The target is a rhodanese-like domain-containing protein from Henriciella, possibly just one domain of it, and the starting binder is an antibody Fv. The structures and binding effects that follow are all computed rather than measured, so they may be mistaken.

Target sequence: MPVTKGDLMVRKAGGLLIDVRTPDEWRQTGVPVTAHTVSAEDPQFVQKVGELTGGDKSRRIALICRSDNRSAEARDTLMAAGFTNVTSINGGVTGPNGWIDADLPVRPYSN

Starting design: VH: QVQLVESGGGVVQPGRSLRLSCAASGFTLSSYAMHWIRQSPGKGLEWVAIIRRGSGSTYYADSVKGRFTISRDNSKNTLYLQMNSLRAEDTAVYYCAKDASTPFQIGRGIDVWGQGTTVTVSS VL: DIQMTQSPSTLSTSVGDRVTITCRASQSISDMLAWYQQKPGKAPKLLIYKASSLQSGVPSRFSGSGSGTEFTLTISSLQPDDFATYYCQQDDSGYTFGQGTKLEIK

Computed backbone of the complex, before any changes:
């Protein structure tokens, strides 16, 4: 899924966008303004995503990482846990044709 | 003991098809991403394809996209590579390989490799 | 696709030397880089993952460094067992290997 469709899905269709990068990466670049932050390396990743959906495993979710591989892996992790509507964003936050390349807004991450 | 054993290599003419198999033992194949990687004398190591754990989403190198298909049979703990429309450039030793990454530890590299099976595409 | 370029292509060296092999990515890959060792007739062996993390069972004379586009594999004091070909691989987007660096006896 391209970043522009992912942004539109959140703003118009009520989907969840989740940035699955590390906290250091969130601090370095900011995060997509519409994204929740849940690292794919967090041992509680699946549980925290479940909380964001209110337990609705059919909720529409888009995952974004730095570029491609981590969000695709995180999608497969959620699908194995019974989530049925999960998509991976192509290009990520900083990759070619990614969030920043498409001039989409980021917010600072403070922690 | 974690092991991967490839089979199905051979000599085939251009345009023909070949199916490689990789028998996994000592781990559940569907719990890890699995790769095919090939090596030729002129090109070194070339990544070919991945099948990811769980849902089994797949991704291919551009050089094989549309011709090769990675798949697995979880009941047999076996990985496959279906190679169609073979070309001379596909001549290589083909490795089956396990990604070490887990849901909680990503980017762990490719930690277990088979010994390879040789595919020769020659007229 | 992300291109990975290693240098040098071949390195002649002696036991006990400090060896440095470099790998350049065509775009930033953060720390998503692995190093492999391969000896003739054998499958590759994972040495380093995530740029600097040493794989279990790999001698401590091996180390990796770098992030972004420039990465280095270092062997602090070369041993006879270390003559091999070394490959880097990115795993940020796709799984592209470098062309390899052959380490030979001088």

Numbering runs sequentially along each chain, and binder residues are marked VH or VL. In CDR-L3, VL residues 91 to 95 lie along the target's R66 to N69 stretch, making several hydrogen bonds through the backbone. CDR-L1 reaches target R66 and P96, and VL K50 forms a salt bridge with target E41. CDR-H2 meets the helix carrying target A72, D76 and T77. In CDR-H3, VH F104 rests on target P43, and VH I106 on target E41 and R70.

We begin with VL S28D, where the serine hydrogen-bonds to target R66 through its backbone. The variant's affinity is estimated to be higher than that of the starting design. The aspartate forms a salt bridge with R66, and VL S30 now packs against the same arginine. Pairing opposite charges is the likely benefit, and the edit is carried forward.

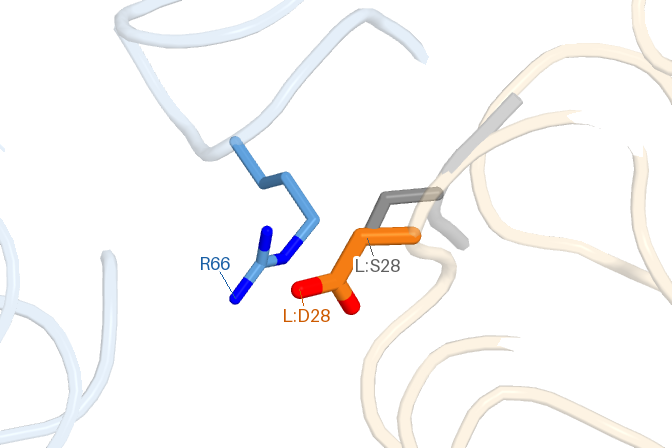
VL S28D beside target R66, with the old side chain in gray, the new one in orange and target residues in blue. Only one of the repeated predictions is pictured each time, with dashes for its possible hydrogen bonds; the text counts only contacts that most of the models share.

Next comes VH R52N. The arginine lies against target A72 and D76 and forms a salt bridge with E73. Introduce asparagine and the prediction is a steep decline in binding. The variant cannot be placed on the target with confidence. A short, neutral side chain probably lacks the reach and charge that suit this acidic helix.

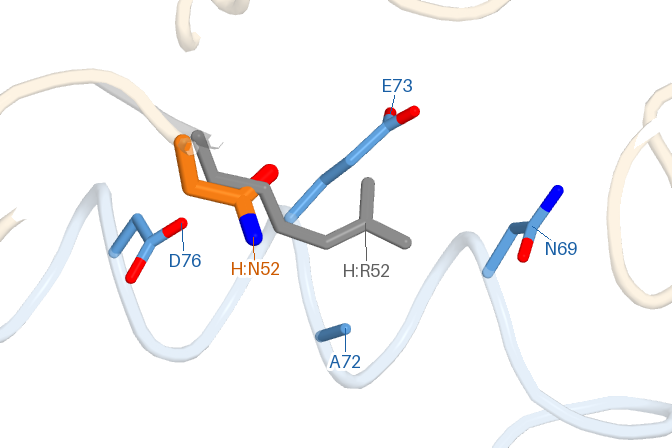
VH R52N, laid onto the earlier design's pose, with target N69, A72, E73 and D76.

VL D92S changes an aspartate that touches target R66, hydrogen-bonds to S67 by both side chain and backbone, and pairs backbones with N69. Against the best design so far, it is predicted to be far worse. No reliable pose emerges. Serine could in principle keep the backbone bonds, so the carboxylate may be what settles the loop beside R66.

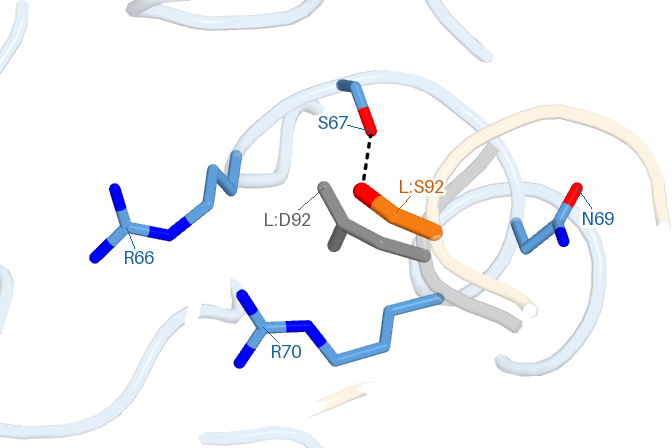
VL D92S with target R66, S67, N69 and R70.

VL S30Y replaces a serine that packs only on target R66. Here the model expects binding to rise sharply. The tyrosine keeps that contact, packs against target D24 and E25, and hydrogen-bonds to T22. Elsewhere, VH F104 gains target V46 and T77, although VH S55 loses its bond to D76. The broad ring and polar tip seem to cover surface that serine cannot reach. VL S28D + S30Y is now the best design so far.

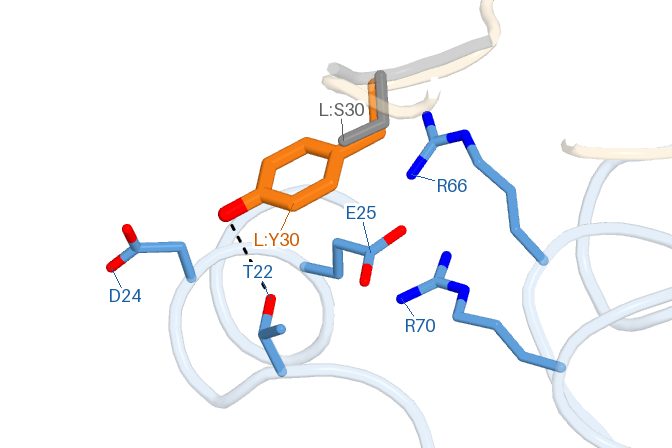
VL S30Y with target T22, D24, E25, R66 and R70.

VL Y30I swaps that tyrosine, with its contacts to target T22, D24, E25 and R66, for isoleucine. Affinity is estimated to be much lower than that of the best design so far, and the binder's placement becomes uncertain. Hydrophobic bulk alone seems insufficient on this polar patch: isoleucine is shorter, branched and has no hydroxyl.

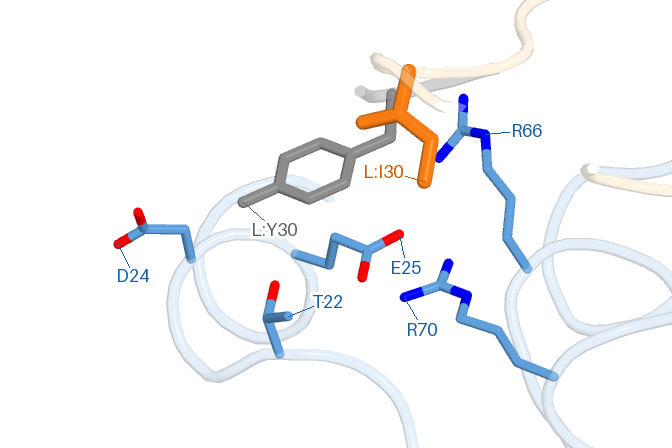
VL Y30I with target T22, D24, E25, R66 and R70.

VH R53F + VL Y30S changes the same tyrosine along with an arginine that packs on target D76 and hydrogen-bonds to T77. Together they bring a large predicted drop in binding. The phenylalanine keeps only D76, the serine keeps only R66, and VH F104 leaves target F45, V46 and T77. Undoing the tyrosine could explain the drop by itself, so we cannot judge VH R53F separately.

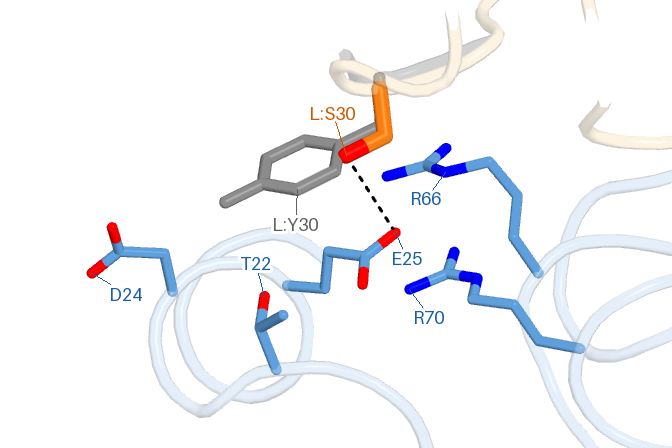
VL Y30S with target T22, D24, E25, R66 and R70.

In VH S101M + VL Y30K, the serine only grazes target E73, while the tyrosine spans T22, D24, E25 and R66. The pair is modelled as far worse than the best design so far. Methionine packs on E73. Lysine touches E25 and R66 but makes no salt bridge and misses T22 and D24, and VH F104 again loses contacts. A flexible chain is probably a poor substitute for the ring, though either edit could contribute.

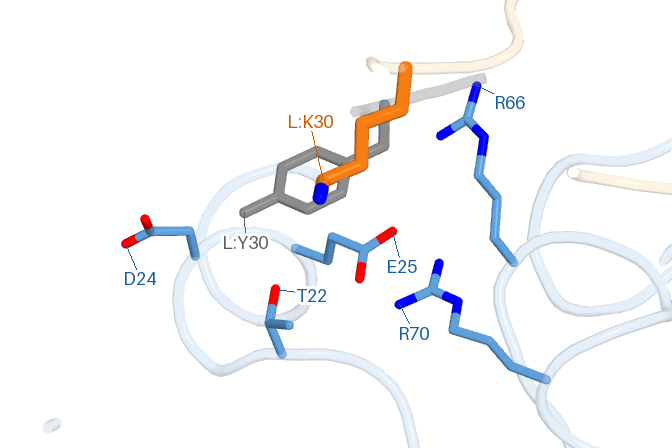
VL Y30K with target T22, D24, E25, R66 and R70.

VH R53T alters only the arginine that meets target D76 and T77. The model expects binding to fall. Threonine hardly reaches D76, the T77 hydrogen bond disappears, and VH F104 slips off target F45 and V46. This position appears to need a long side chain that can donate a hydrogen bond.

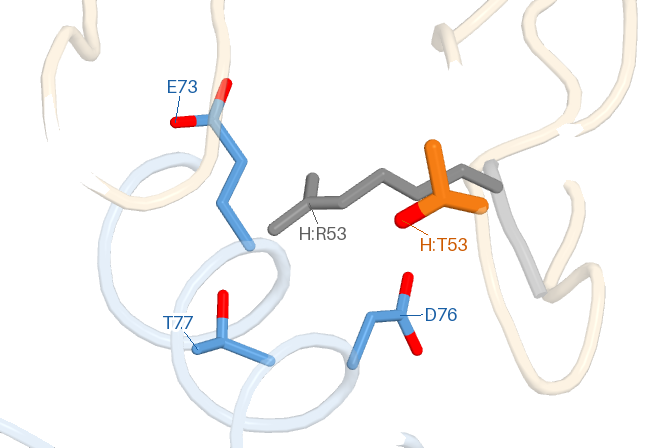
VH R53T with target E73, D76 and T77.

VL D92E + S93W edits neighbours: the aspartate runs along target R66 to N69, and the serine packs on and hydrogen-bonds to D68. Estimated affinity is far below that of the best design so far. Yet glutamate forms salt bridges with target R66 and R70, and tryptophan spreads over R66 to D68, G91 and G95. What goes missing is the backbone pairing with D68 and N69 and the serine's hydrogen bond. The larger side chains may together push the loop out of register, a cost that extra contacts do not repay.

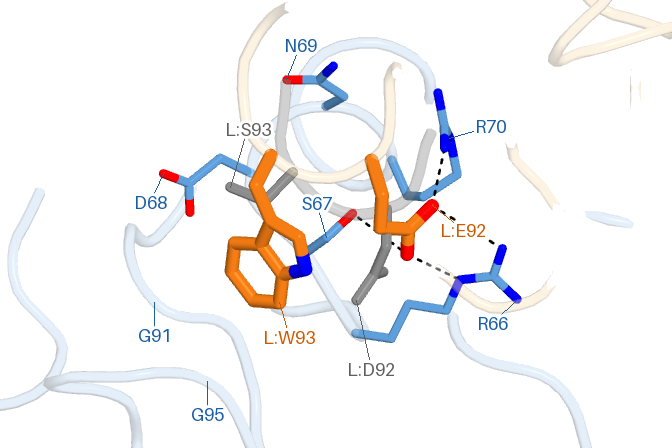
VL D92E + S93W with target R66 to R70, G91 and G95.

VH R52S + G107L replaces the arginine on target A72, E73 and D76 and a glycine that just brushes E73. Make both edits and predicted binding declines heavily. Serine hydrogen-bonds to D76 but loses the E73 salt bridge, leucine finds no lasting partner, and VH F104 loses target F45, V46 and T77. Removing the arginine is a plausible cause, but leucine may also disturb CDR-H3.

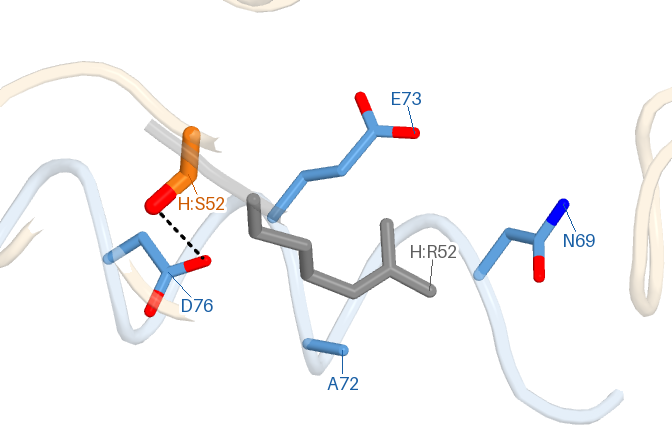
VH R52S with target N69, A72, E73 and D76.

In VL Q27L + Y95D, the glutamine lightly touches target G95 and P96, and the tyrosine packs on N69. Compared with the best design so far, the prediction is much worse. With no trustworthy pose and two edits at once, the contacts cannot tell us why.

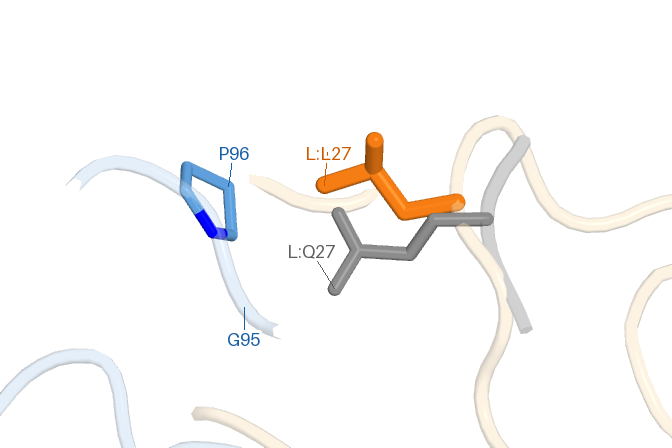
VL Q27L with target G95 and P96.

VL D28P replaces the aspartate paired with target R66. The model expects binding to fall a long way. Proline offers R66 a backbone hydrogen bond but no salt bridge, and VL Y30 loses target D24. Besides removing the charge, proline may constrain CDR-L1 in a way that shifts the tyrosine.

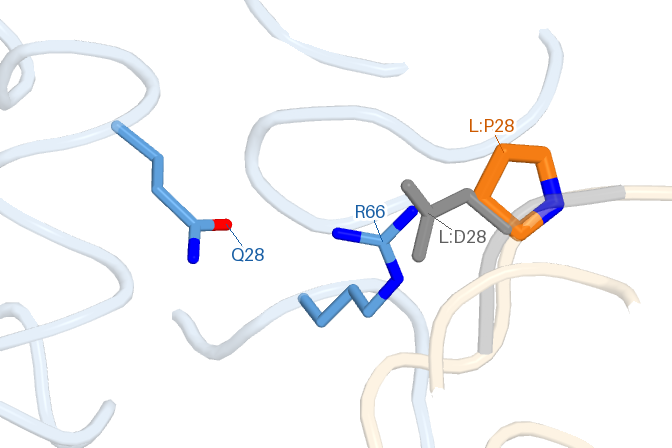
VL D28P with target Q28 and R66.

VH R52L returns to the arginine that packs on target A72 and D76 and pairs with E73. The variant's affinity is estimated to be much lower than that of the best design so far. Leucine touches all three residues but cannot form the salt bridge. Taken with asparagine and serine, this suggests that packing is not enough and the long, positive side chain matters.

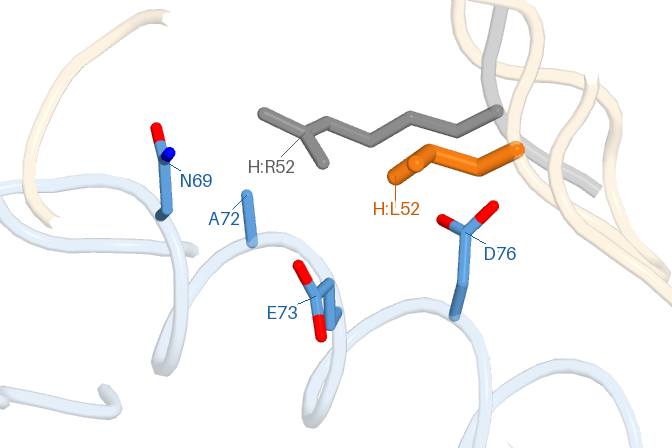
VH R52L with target N69, A72, E73 and D76.

VL S93L changes just the serine that rests on and hydrogen-bonds to target D68. Introduce leucine and the computed result is a large decline in binding. It still packs on D68, but the hydrogen bond is gone, as is the backbone bond from VL D92 to target S67. As the tryptophan hinted, a small polar residue seems to fit best here.

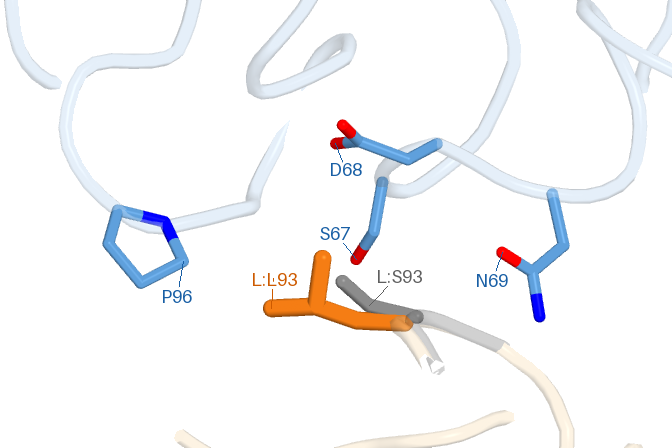
VL S93L with target S67, D68, N69 and P96.

VL Y95D now appears alone, replacing the ring that packs on target N69. It is predicted to be far worse than the best design so far. Aspartate holds no steady contact, so the likely cost is lost packing, perhaps with an unwelcome charge near target E73. This edit could account for the earlier result with VL Q27L, whose own effect stays unknown.

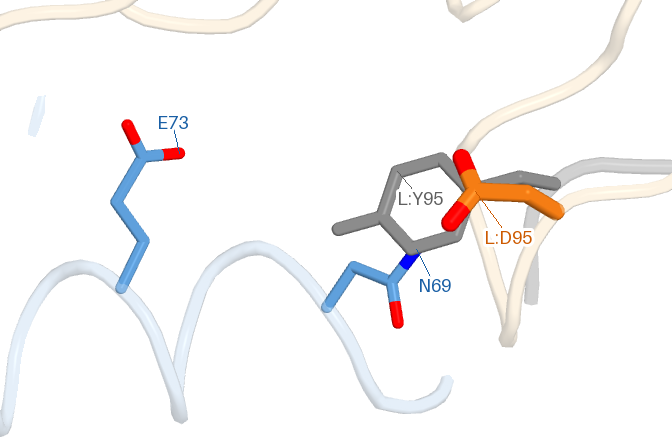
VL Y95D with target N69 and E73.

VH T102S + VL M32Q changes a threonine with no stable target contact and a methionine that packs on target R70. The model expects binding to rise. Serine likewise stays off the target, and glutamine still packs on R70. Elsewhere, VH S55 gains target M79 and VH S57 hydrogen-bonds to R75. A polar amide may suit R70's surroundings, but the local contacts do not explain the gain, and neither edit can take the credit alone. Both are carried forward.

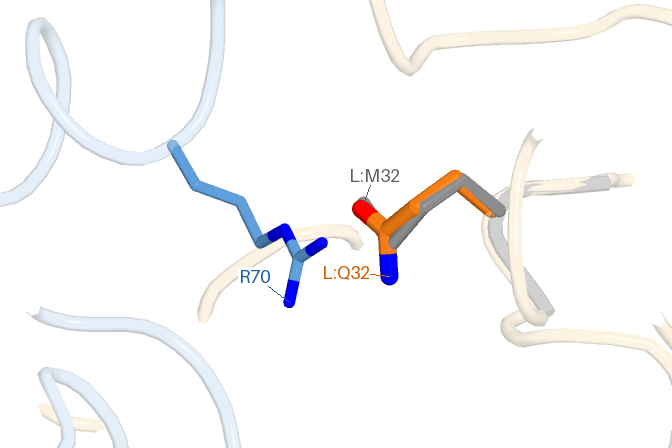
VL M32Q with target R70.

VL Q32R replaces that glutamine against target R70. Affinity is estimated to be close to that of the best design so far. Arginine gains a salt bridge with target E41 but puts its positive charge beside R70, and VH S57 loses its bond to R75. Gains and costs plausibly cancel, and glutamine stays.

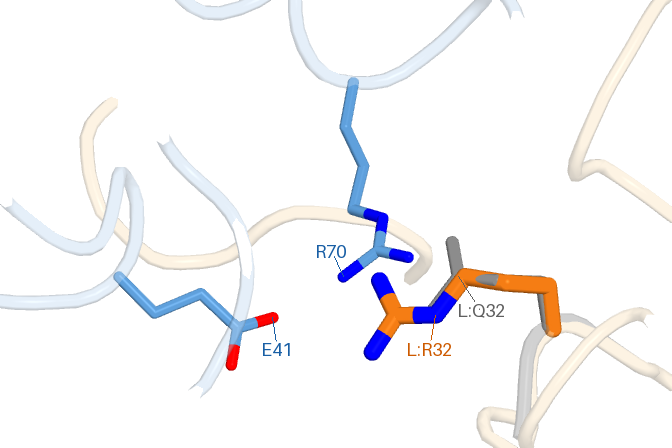
VL Q32R with target E41 and R70.

The best design overall is VH T102S + VL S28D + S30Y + M32Q. It has a confidently modelled interface and is predicted to bind far better than the starting design.

Final design: VH: QVQLVESGGGVVQPGRSLRLSCAASGFTLSSYAMHWIRQSPGKGLEWVAIIRRGSGSTYYADSVKGRFTISRDNSKNTLYLQMNSLRAEDTAVYYCAKDASSPFQIGRGIDVWGQGTTVTVSS VL: DIQMTQSPSTLSTSVGDRVTITCRASQDIYDQLAWYQQKPGKAPKLLIYKASSLQSGVPSRFSGSGSGTEFTLTISSLQPDDFATYYCQQDDSGYTFGQGTKLEIK

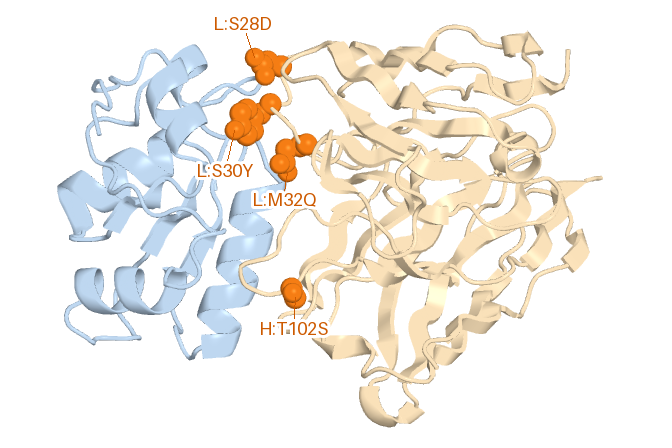
The whole final complex, with the target in pale blue, the binder in pale orange and the side chains that differ from the start as orange spheres.

So what does this target want? Around target R66, the predictions favor aspartate at VL 28 for a salt bridge and tyrosine at VL 30 to extend toward the T22 to E25 patch. Along target S67 to N69, they favor a closely fitted CDR-L3, with aspartate at VL 92, a small hydrogen-bonding serine at VL 93 and the tyrosine ring at VL 95. On the helix bearing target E73, D76 and T77, they favor long, positive arginines at VH 52 and 53, although the salt bridge from VH R52 is absent in the final model. VH F104 supplies hydrophobic packing around target P43, F45 and V46; it is never edited, but several weaker designs loosen its hold. VL 32 accepts either glutamine or arginine.

The predictions argue against shortening or neutralizing the two VH arginines, replacing either VL tyrosine, putting proline at VL 28, and adding bulk at VL 92 and 93 at the expense of the loop's hydrogen bonds.